# Mutating a minibinder against a DUF4367 domain-containing protein

The target is a DUF4367 domain-containing protein from Actinomycetota.

Target sequence: MVRLLNFAGVRIEQGHPTPARSPQPLPSLRSAALDEARRLAHFRIGVPAQLGVPDDVQLADPGPDGAPRVVSLLYRARAVRLDEFDGQLDWAYLKTQPAPDFQWVQIHDGSGMWLPTAHSVTYVDRQGQPHTETARLAGPTLIWTDGMVTYRLEGFSTLDQAISVALSVG

Starting minibinder sequence: SVDPKYFMNIRAYRKLFEELKALVLRKVKGDSPDDKLALATIEEMEKIFDDIENNGLEVDVKIQEKLYDSLNVLFRFIVQ

A model of the two together, with the target as the first chain:
């Protein structure tokens, strides 16, 4: 007998663990204008041309000079989210047992990963400290890097849609 | 198995390998079966890349699948 549960747009079959409590925001999370974000960030903020102007831009985990470690572009009432991290790909975000299903991909000259199913994600800061209070359940996700910035795209159910958006980031 | 249209090029496989290798070496202690498998996988991948770069090994579908599967072994070790 199968019971289907809908929870925040996720379907959970009976016998699967229920999602944890609502997560805390990333450290020092705040909204900003895109121009302000570009002035503060020490990396080039990419905007996917396919999605255009984001509904909201959020900055998180600033350094002593105010530069954000993370810039998030939110679209479609937060149903689509692009996170941009200052630095190389940090695979430590994936703290699940067993490891989630995934597929390696290439975005331009960079390597990436497609996570086709729901998974747990926790923020890990520059010092390598996990912020366990930020842990949340995420839907299908594309993660990639250009060698300087790590990108995490949520909100698309197919790899082809996610790749199309990722390739449009400029 | 992975649809071939999503295979990475050999330079992307090499770059991803170097990133995952660094993480494996930071985590490994050297004593467990999982540690030994991860280290052996690194050695095997280094030989494959050396053969491609220096010994004329052609990169066909079988080599691509082997690199792909080996990257999976390293990644699963890292996230455990």
């Amino acid at each position: 007998m199968v019971r289907l549960l809908n929870f925040a747009g996720v379907r959970i079959e009976q016998g699967h663990p229920t999602p944890a409590r609502s997560p805390q925001p990333l450290p020092s999370l705040r909204s900003a204008a895109l121009d302000e974000a570009r002035r503060l960030a020490h990396f080039r903020i990419g905007v996917p041309a396919q999605l255009g102007v984001p509904d909201d831009v959020q900055l998180a985990d600033p350094g002593p000079d105010g530069a954000p470690r993370v810039v998030s572009l939110l679209y479609r009432a937060r149903a689509v989210r692009l996170d941009e991290f200052d630095g190389q790909l940090d695979w430590a975000y994936l703290k699940t047992q067993p490891a989630p299903d995934f597929q390696w991909v290439q975005i331009h000259d960079g390597s990436g990963m497609w996570l086709p199913t729901a998974h747990s994600v926790t923020y890990v800061d520059r010092q390598g400290q996990p912020h366990t209070e930020t842990a949340r359940l995420a839907g299908p996700t594309l993660i990639w890097t250009d060698g300087m910035v790590t990108y995490r795209l949520e909100g698309f159910s197919t790899l082809d849609q996610a790749i199309s958006v990722a390739l449009s980031v400029g | 198995s992975v649809d071939p249209k999503y295979f990475m090029n050999i330079r992307a496989y090499r770059k991803l390998f170097e990133e995952l290798k660094a993480l494996v070496l930071r985590k490994v202690k050297g004593d467990s079966p999982d540690d030994k498998l991860a280290l052996a996988t690194i050695e095997e991948m280094e030989k494959i890349f050396d053969d491609i770069e220096n010994n004329g090994l052609e990169v066909d579908v079988k080599i691509q699948e082997k690199l792909y599967d080996s990257l999976n072994v390293l990644f699963r070790f890292i996230v455990q």

All structures and effects here are computed rather than measured, with each effect drawn from a comparison of predicted interfaces.

## Q80P

The binder's last residue, Gln80, makes no lasting contact with the target. The predicted consequence of Q80P for complex formation is a loss. Pro80 rests against target Gln14 and forms a backbone hydrogen bond with it, but the binder shifts and its Leu16 and Leu20 leave target Trp91. That lost hydrophobic packing probably outweighs the new contacts.

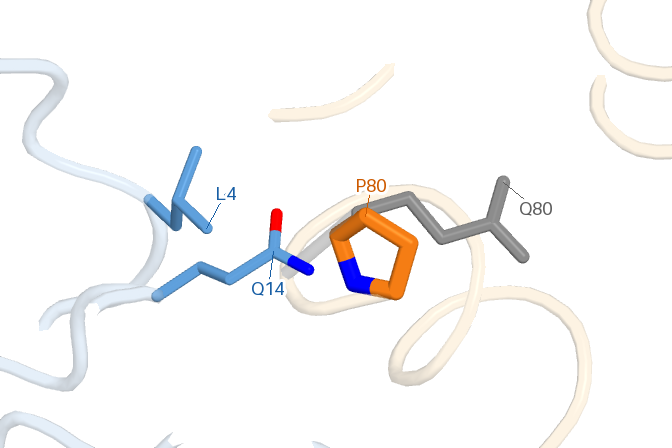
Q80P near target Leu4 and Gln14, with the old side chain in gray, the new one in orange and target residues in blue. The close-ups each come from a single predicted structure, whose polar contacts are dashed; the text follows the consensus of the predictions, so the two can differ.

## K5V

Lys5, in the binder's N-terminal loop, forms a salt bridge with target Asp160. K5V is computed to be unfavorable for binding. Valine finds no stable partner, and the missing charge pair is the likely cost.

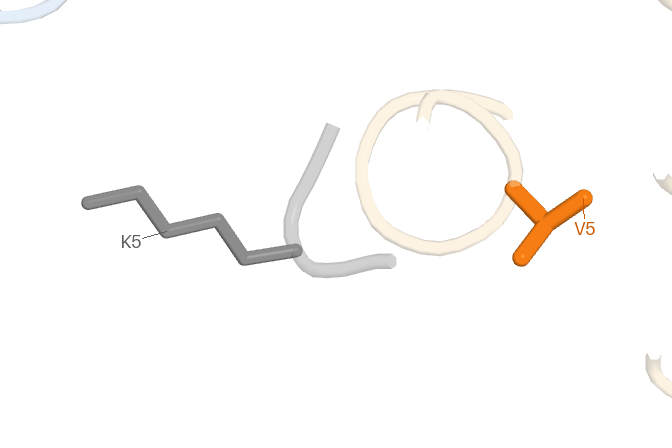
K5V, with no target residue near enough to draw.

## L16E

Leu16, in the binder's first helix, lies against target Trp91 and Trp104. With L16E, predicted binding drops sharply. The binder can no longer be placed reliably, plausibly because a carboxylate is costly to bury between aromatic rings.

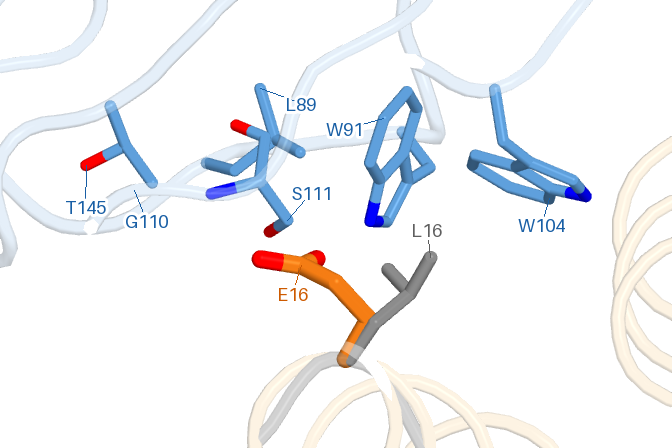
L16E overlaid on the earlier pose, near target Trp91 and Trp104.

## R76Y

Arg76, in the binder's third helix, only grazes target Ala99 and Phe102. With R76Y, modelled affinity roughly matches that of the incumbent, the best design so far. Tyrosine settles against Phe102 without evident benefit, and arginine stays.

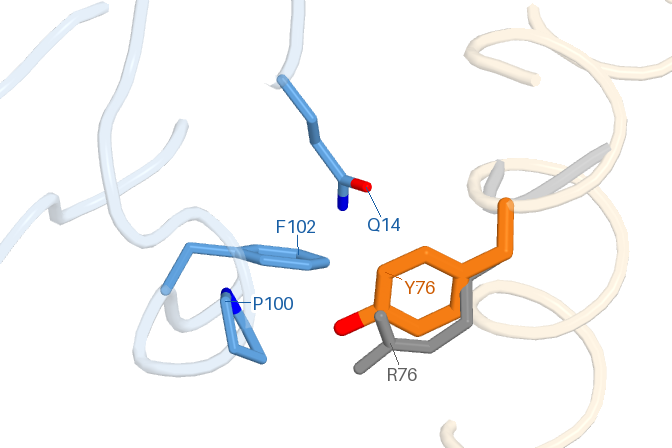
R76Y beside target Gln14, Pro100 and Phe102.

## Y6D

Binder loop residue Tyr6 covers target Leu159, Asp160 and Ile163, and hydrogen-bonds to Asp160. The Y6D mutation reduces predicted affinity. Asp6 holds no steady contact and the binder's Lys5 salt bridge disappears, although its Phe7 now reaches the target. A short acid probably suits neither the hydrophobic residues nor the negative charge of this patch.

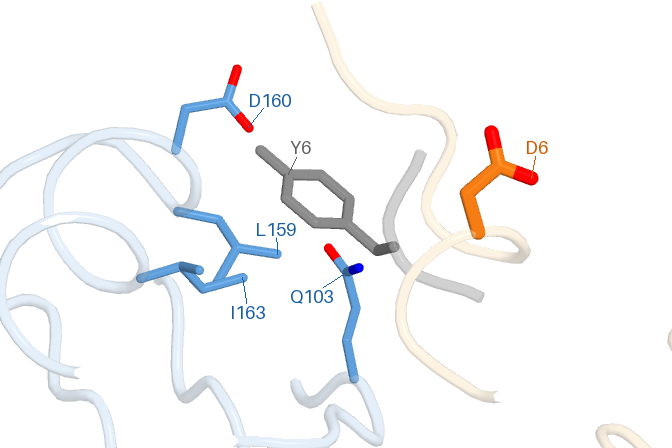
Y6D with target Gln103, Leu159, Asp160 and Ile163.

## L71Y

Leu71, in the binder's third helix, leans on target Trp104. For L71Y, the computed result is a large loss in binding. No dependable arrangement of the complex emerges, so crowding by the larger ring is only a possible explanation.

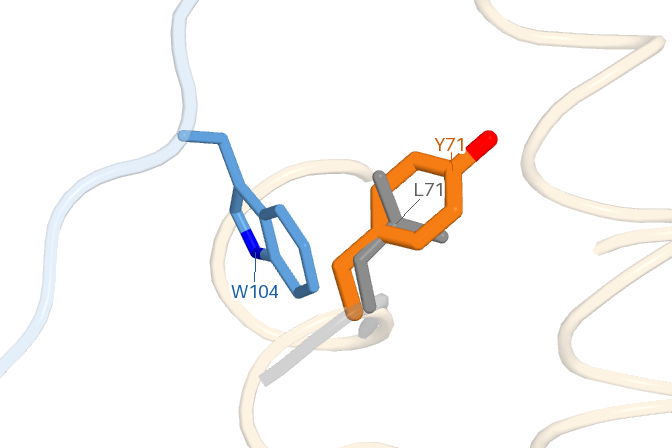
L71Y overlaid on the earlier pose, beside target Trp104.

## K5N

K5N puts a neutral amide in place of the binder lysine that pairs with target Asp160. The predicted effect is strongly unfavorable, and the binder's placement becomes uncertain. Polarity apparently cannot replace charge, though the contacts do not explain why asparagine fares worse than valine.

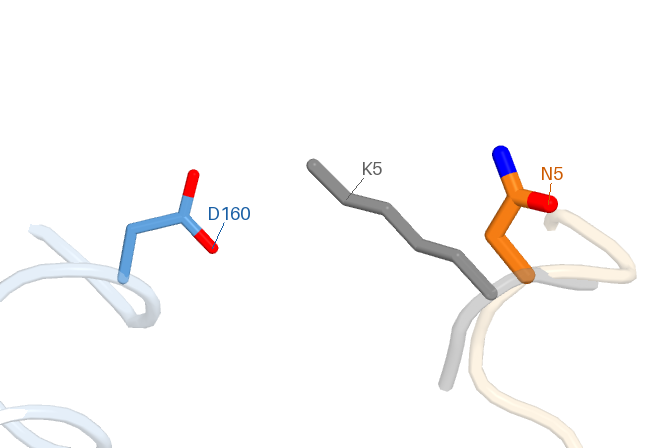
K5N overlaid on the earlier pose, near target Asp160.

## Y68N

Tyr68, in the binder's third helix, sits against target Trp104 and hydrogen-bonds to its backbone. With Y68N, predicted binding goes up greatly. Asn68 hardly reaches Trp104, so the contacts do not account for the gain; perhaps the bulky ring hinders the fit of its neighbors. This variant becomes the incumbent.

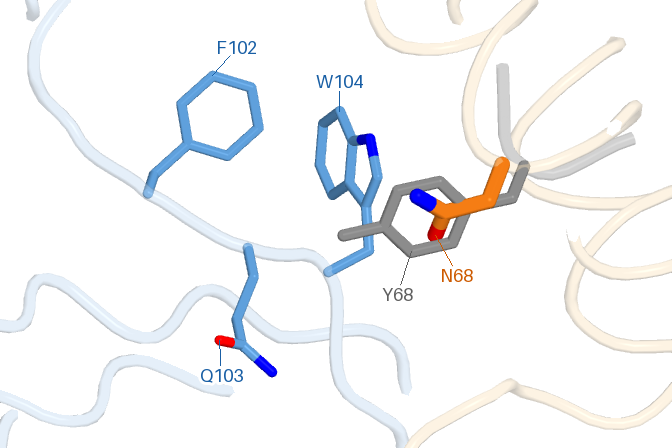
Y68N beside target Phe102, Gln103 and Trp104.

## M8V

Binder loop residue Met8 lies along target strand residues Val105 and Gln106. With M8V, modelled affinity falls far below the incumbent's. Val8 merely brushes Gln106, the binder moves, and its Asn9 loses a backbone hydrogen bond to that residue. A short, branched side chain probably lacks the necessary reach.

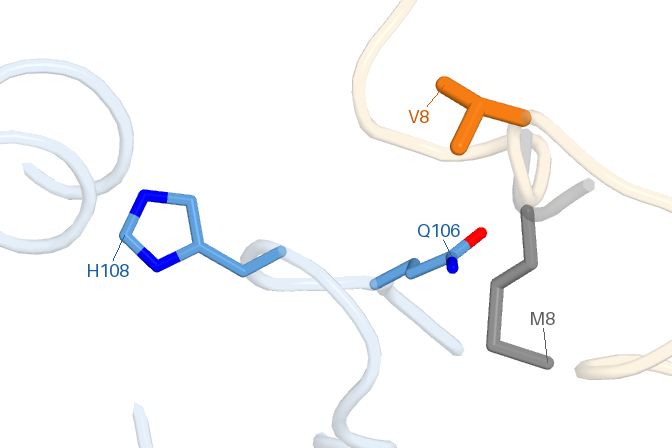
M8V near target Gln106 and His108.

## K5E

K5E reverses the charge on the binder's side of the salt bridge with target Asp160. The mutation greatly reduces expected affinity. Glu5 sits close to Asp160, presumably turning attraction into repulsion.

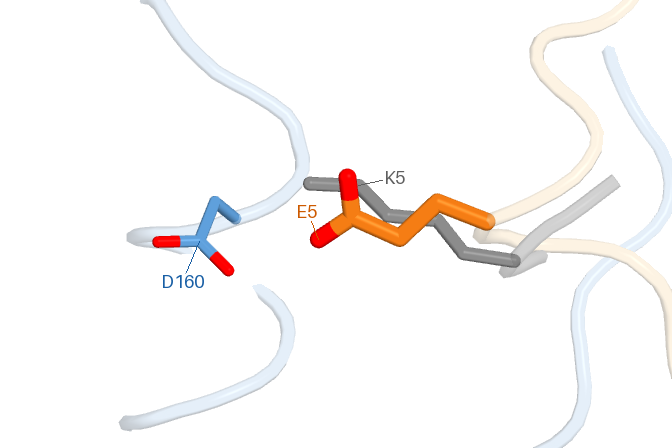
K5E beside target Asp160.

## Y6N

Y6N removes the binder ring that spans target Leu159, Asp160 and Ile163. The predicted consequence is a large loss in binding. Asn6 touches only Leu159 and makes no hydrogen bond to Asp160. Since neutral asparagine and acidic aspartate both fall short, the shared problem is probably the missing tyrosine side chain.

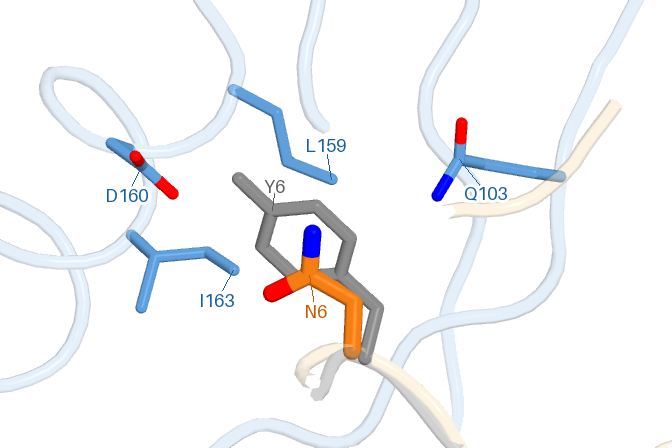
Y6N with target Gln103, Leu159, Asp160 and Ile163.

## L16D

L16D places a short acid where binder Leu16 meets target Trp91 and Trp104. The computed effect is highly unfavorable for binding. As with glutamate, the complex has no trustworthy geometry, which suggests that this aromatic surface tolerates buried negative charge poorly.

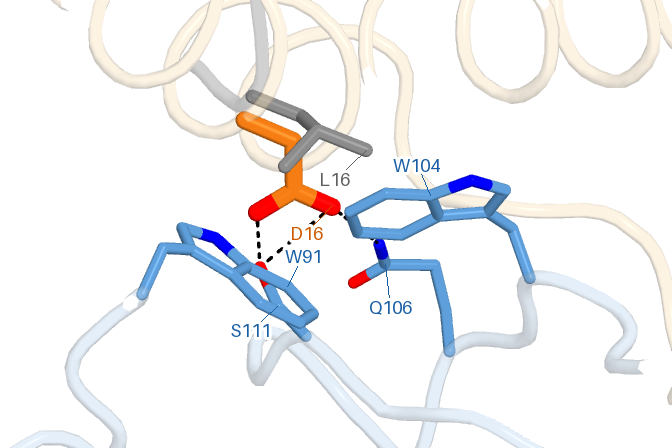
L16D overlaid on the earlier pose, near target Trp91, Trp104, Gln106 and Ser111.

## E19Q

In the incumbent, Glu19 of the first helix hydrogen-bonds to target Trp91. With E19Q, predicted binding stays about level. Glutamine keeps the bond and adds some packing against the ring, so the charge seems dispensable. The mutation is not carried forward.

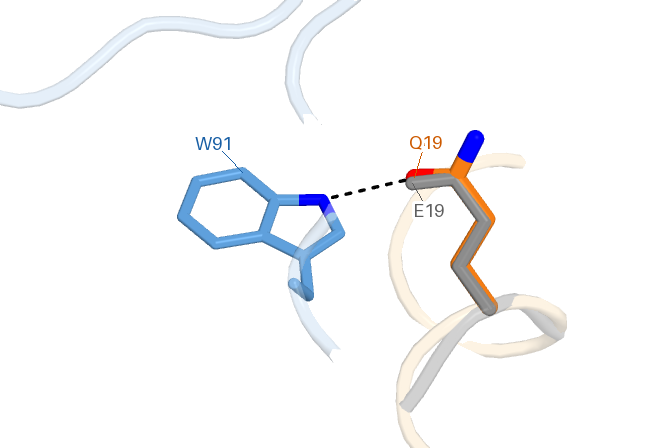
E19Q beside target Trp91.

## N72T

Asn72, in the binder's third helix, hydrogen-bonds to target Trp104. With N72T, modelled affinity rises above the incumbent's. Threonine preserves that bond and also meets target Phe102, likely helping because it offers both a hydroxyl and a nonpolar methyl group. N72T joins Y68N in the incumbent.

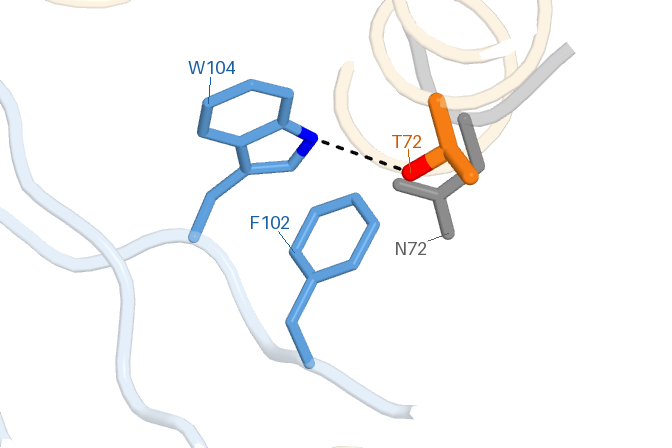
N72T with target Phe102 and Trp104.

## A12V

Ala12, in the binder's first helix, touches target Gln106. The A12V mutation enhances predicted affinity. Valine additionally reaches target Asp109 and Ser111, probably filling spare room. Elsewhere, binder Met8 gains contact with target Trp104 and Ser111, and binder Arg76 hydrogen-bonds to the backbone of target Ala99. The incumbent takes on A12V.

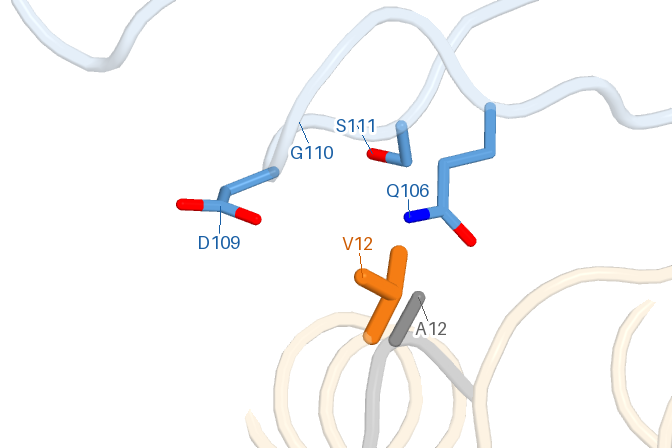
A12V among target Gln106, Asp109, Gly110 and Ser111.

## M8E

Binder Met8 now stretches across target Trp104, Val105, Gln106 and Ser111. M8E brings a large predicted loss in complex formation. Glu8 makes only a backbone hydrogen bond to Gln106. The loop's contacts also rearrange, with binder Lys5 leaving target Asp160 and binder Tyr6 leaving target Leu159. Taken with M8V, this suggests that the position needs both length and nonpolar character.

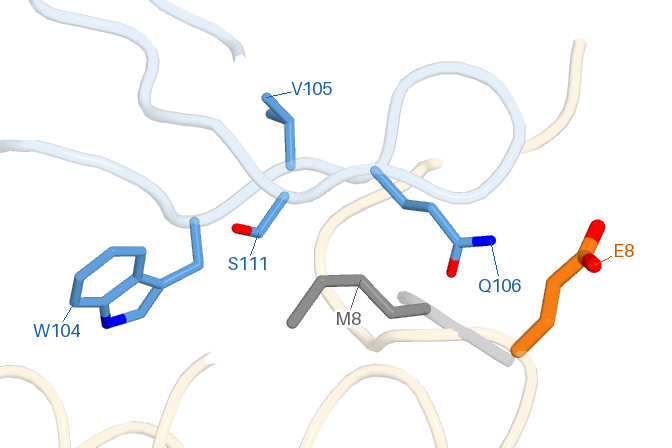
M8E with target Trp104, Val105, Gln106 and Ser111.

## Y68N, N72T and A12V together

The best design carries these three mutations and is predicted to bind far better than the starting one, with a confidently modelled interface.

Final sequence: SVDPKYFMNIRVYRKLFEELKALVLRKVKGDSPDDKLALATIEEMEKIFDDIENNGLEVDVKIQEKLNDSLTVLFRFIVQ

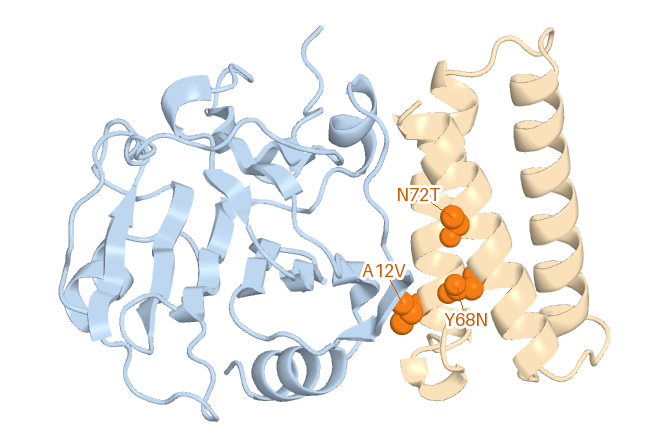
The final complex, with the target in pale blue, the binder in pale orange and the mutated side chains as orange spheres.

## What the target wants from a binder

The predictions favor a hydrophobic face against target Trp91 and Trp104, supplied by binder Leu16, Leu20, Leu71 and Phe75, although positions 20 and 75 are untested. Around it, they prefer valine to alanine at binder position 12, threonine to asparagine at 72, and asparagine to tyrosine at 68. Glutamine at 19 and tyrosine at 76 make little difference.

In the binder's N-terminal loop, they favor a positive Lys5 facing target Asp160, an aromatic Tyr6 over target Leu159 and Ile163, and a long, nonpolar Met8 along the target strand around Val105.

They disfavor acids at binder positions 5, 6, 8 and 16, shorter side chains at 5, 6 and 8, tyrosine at 71, and proline at 80.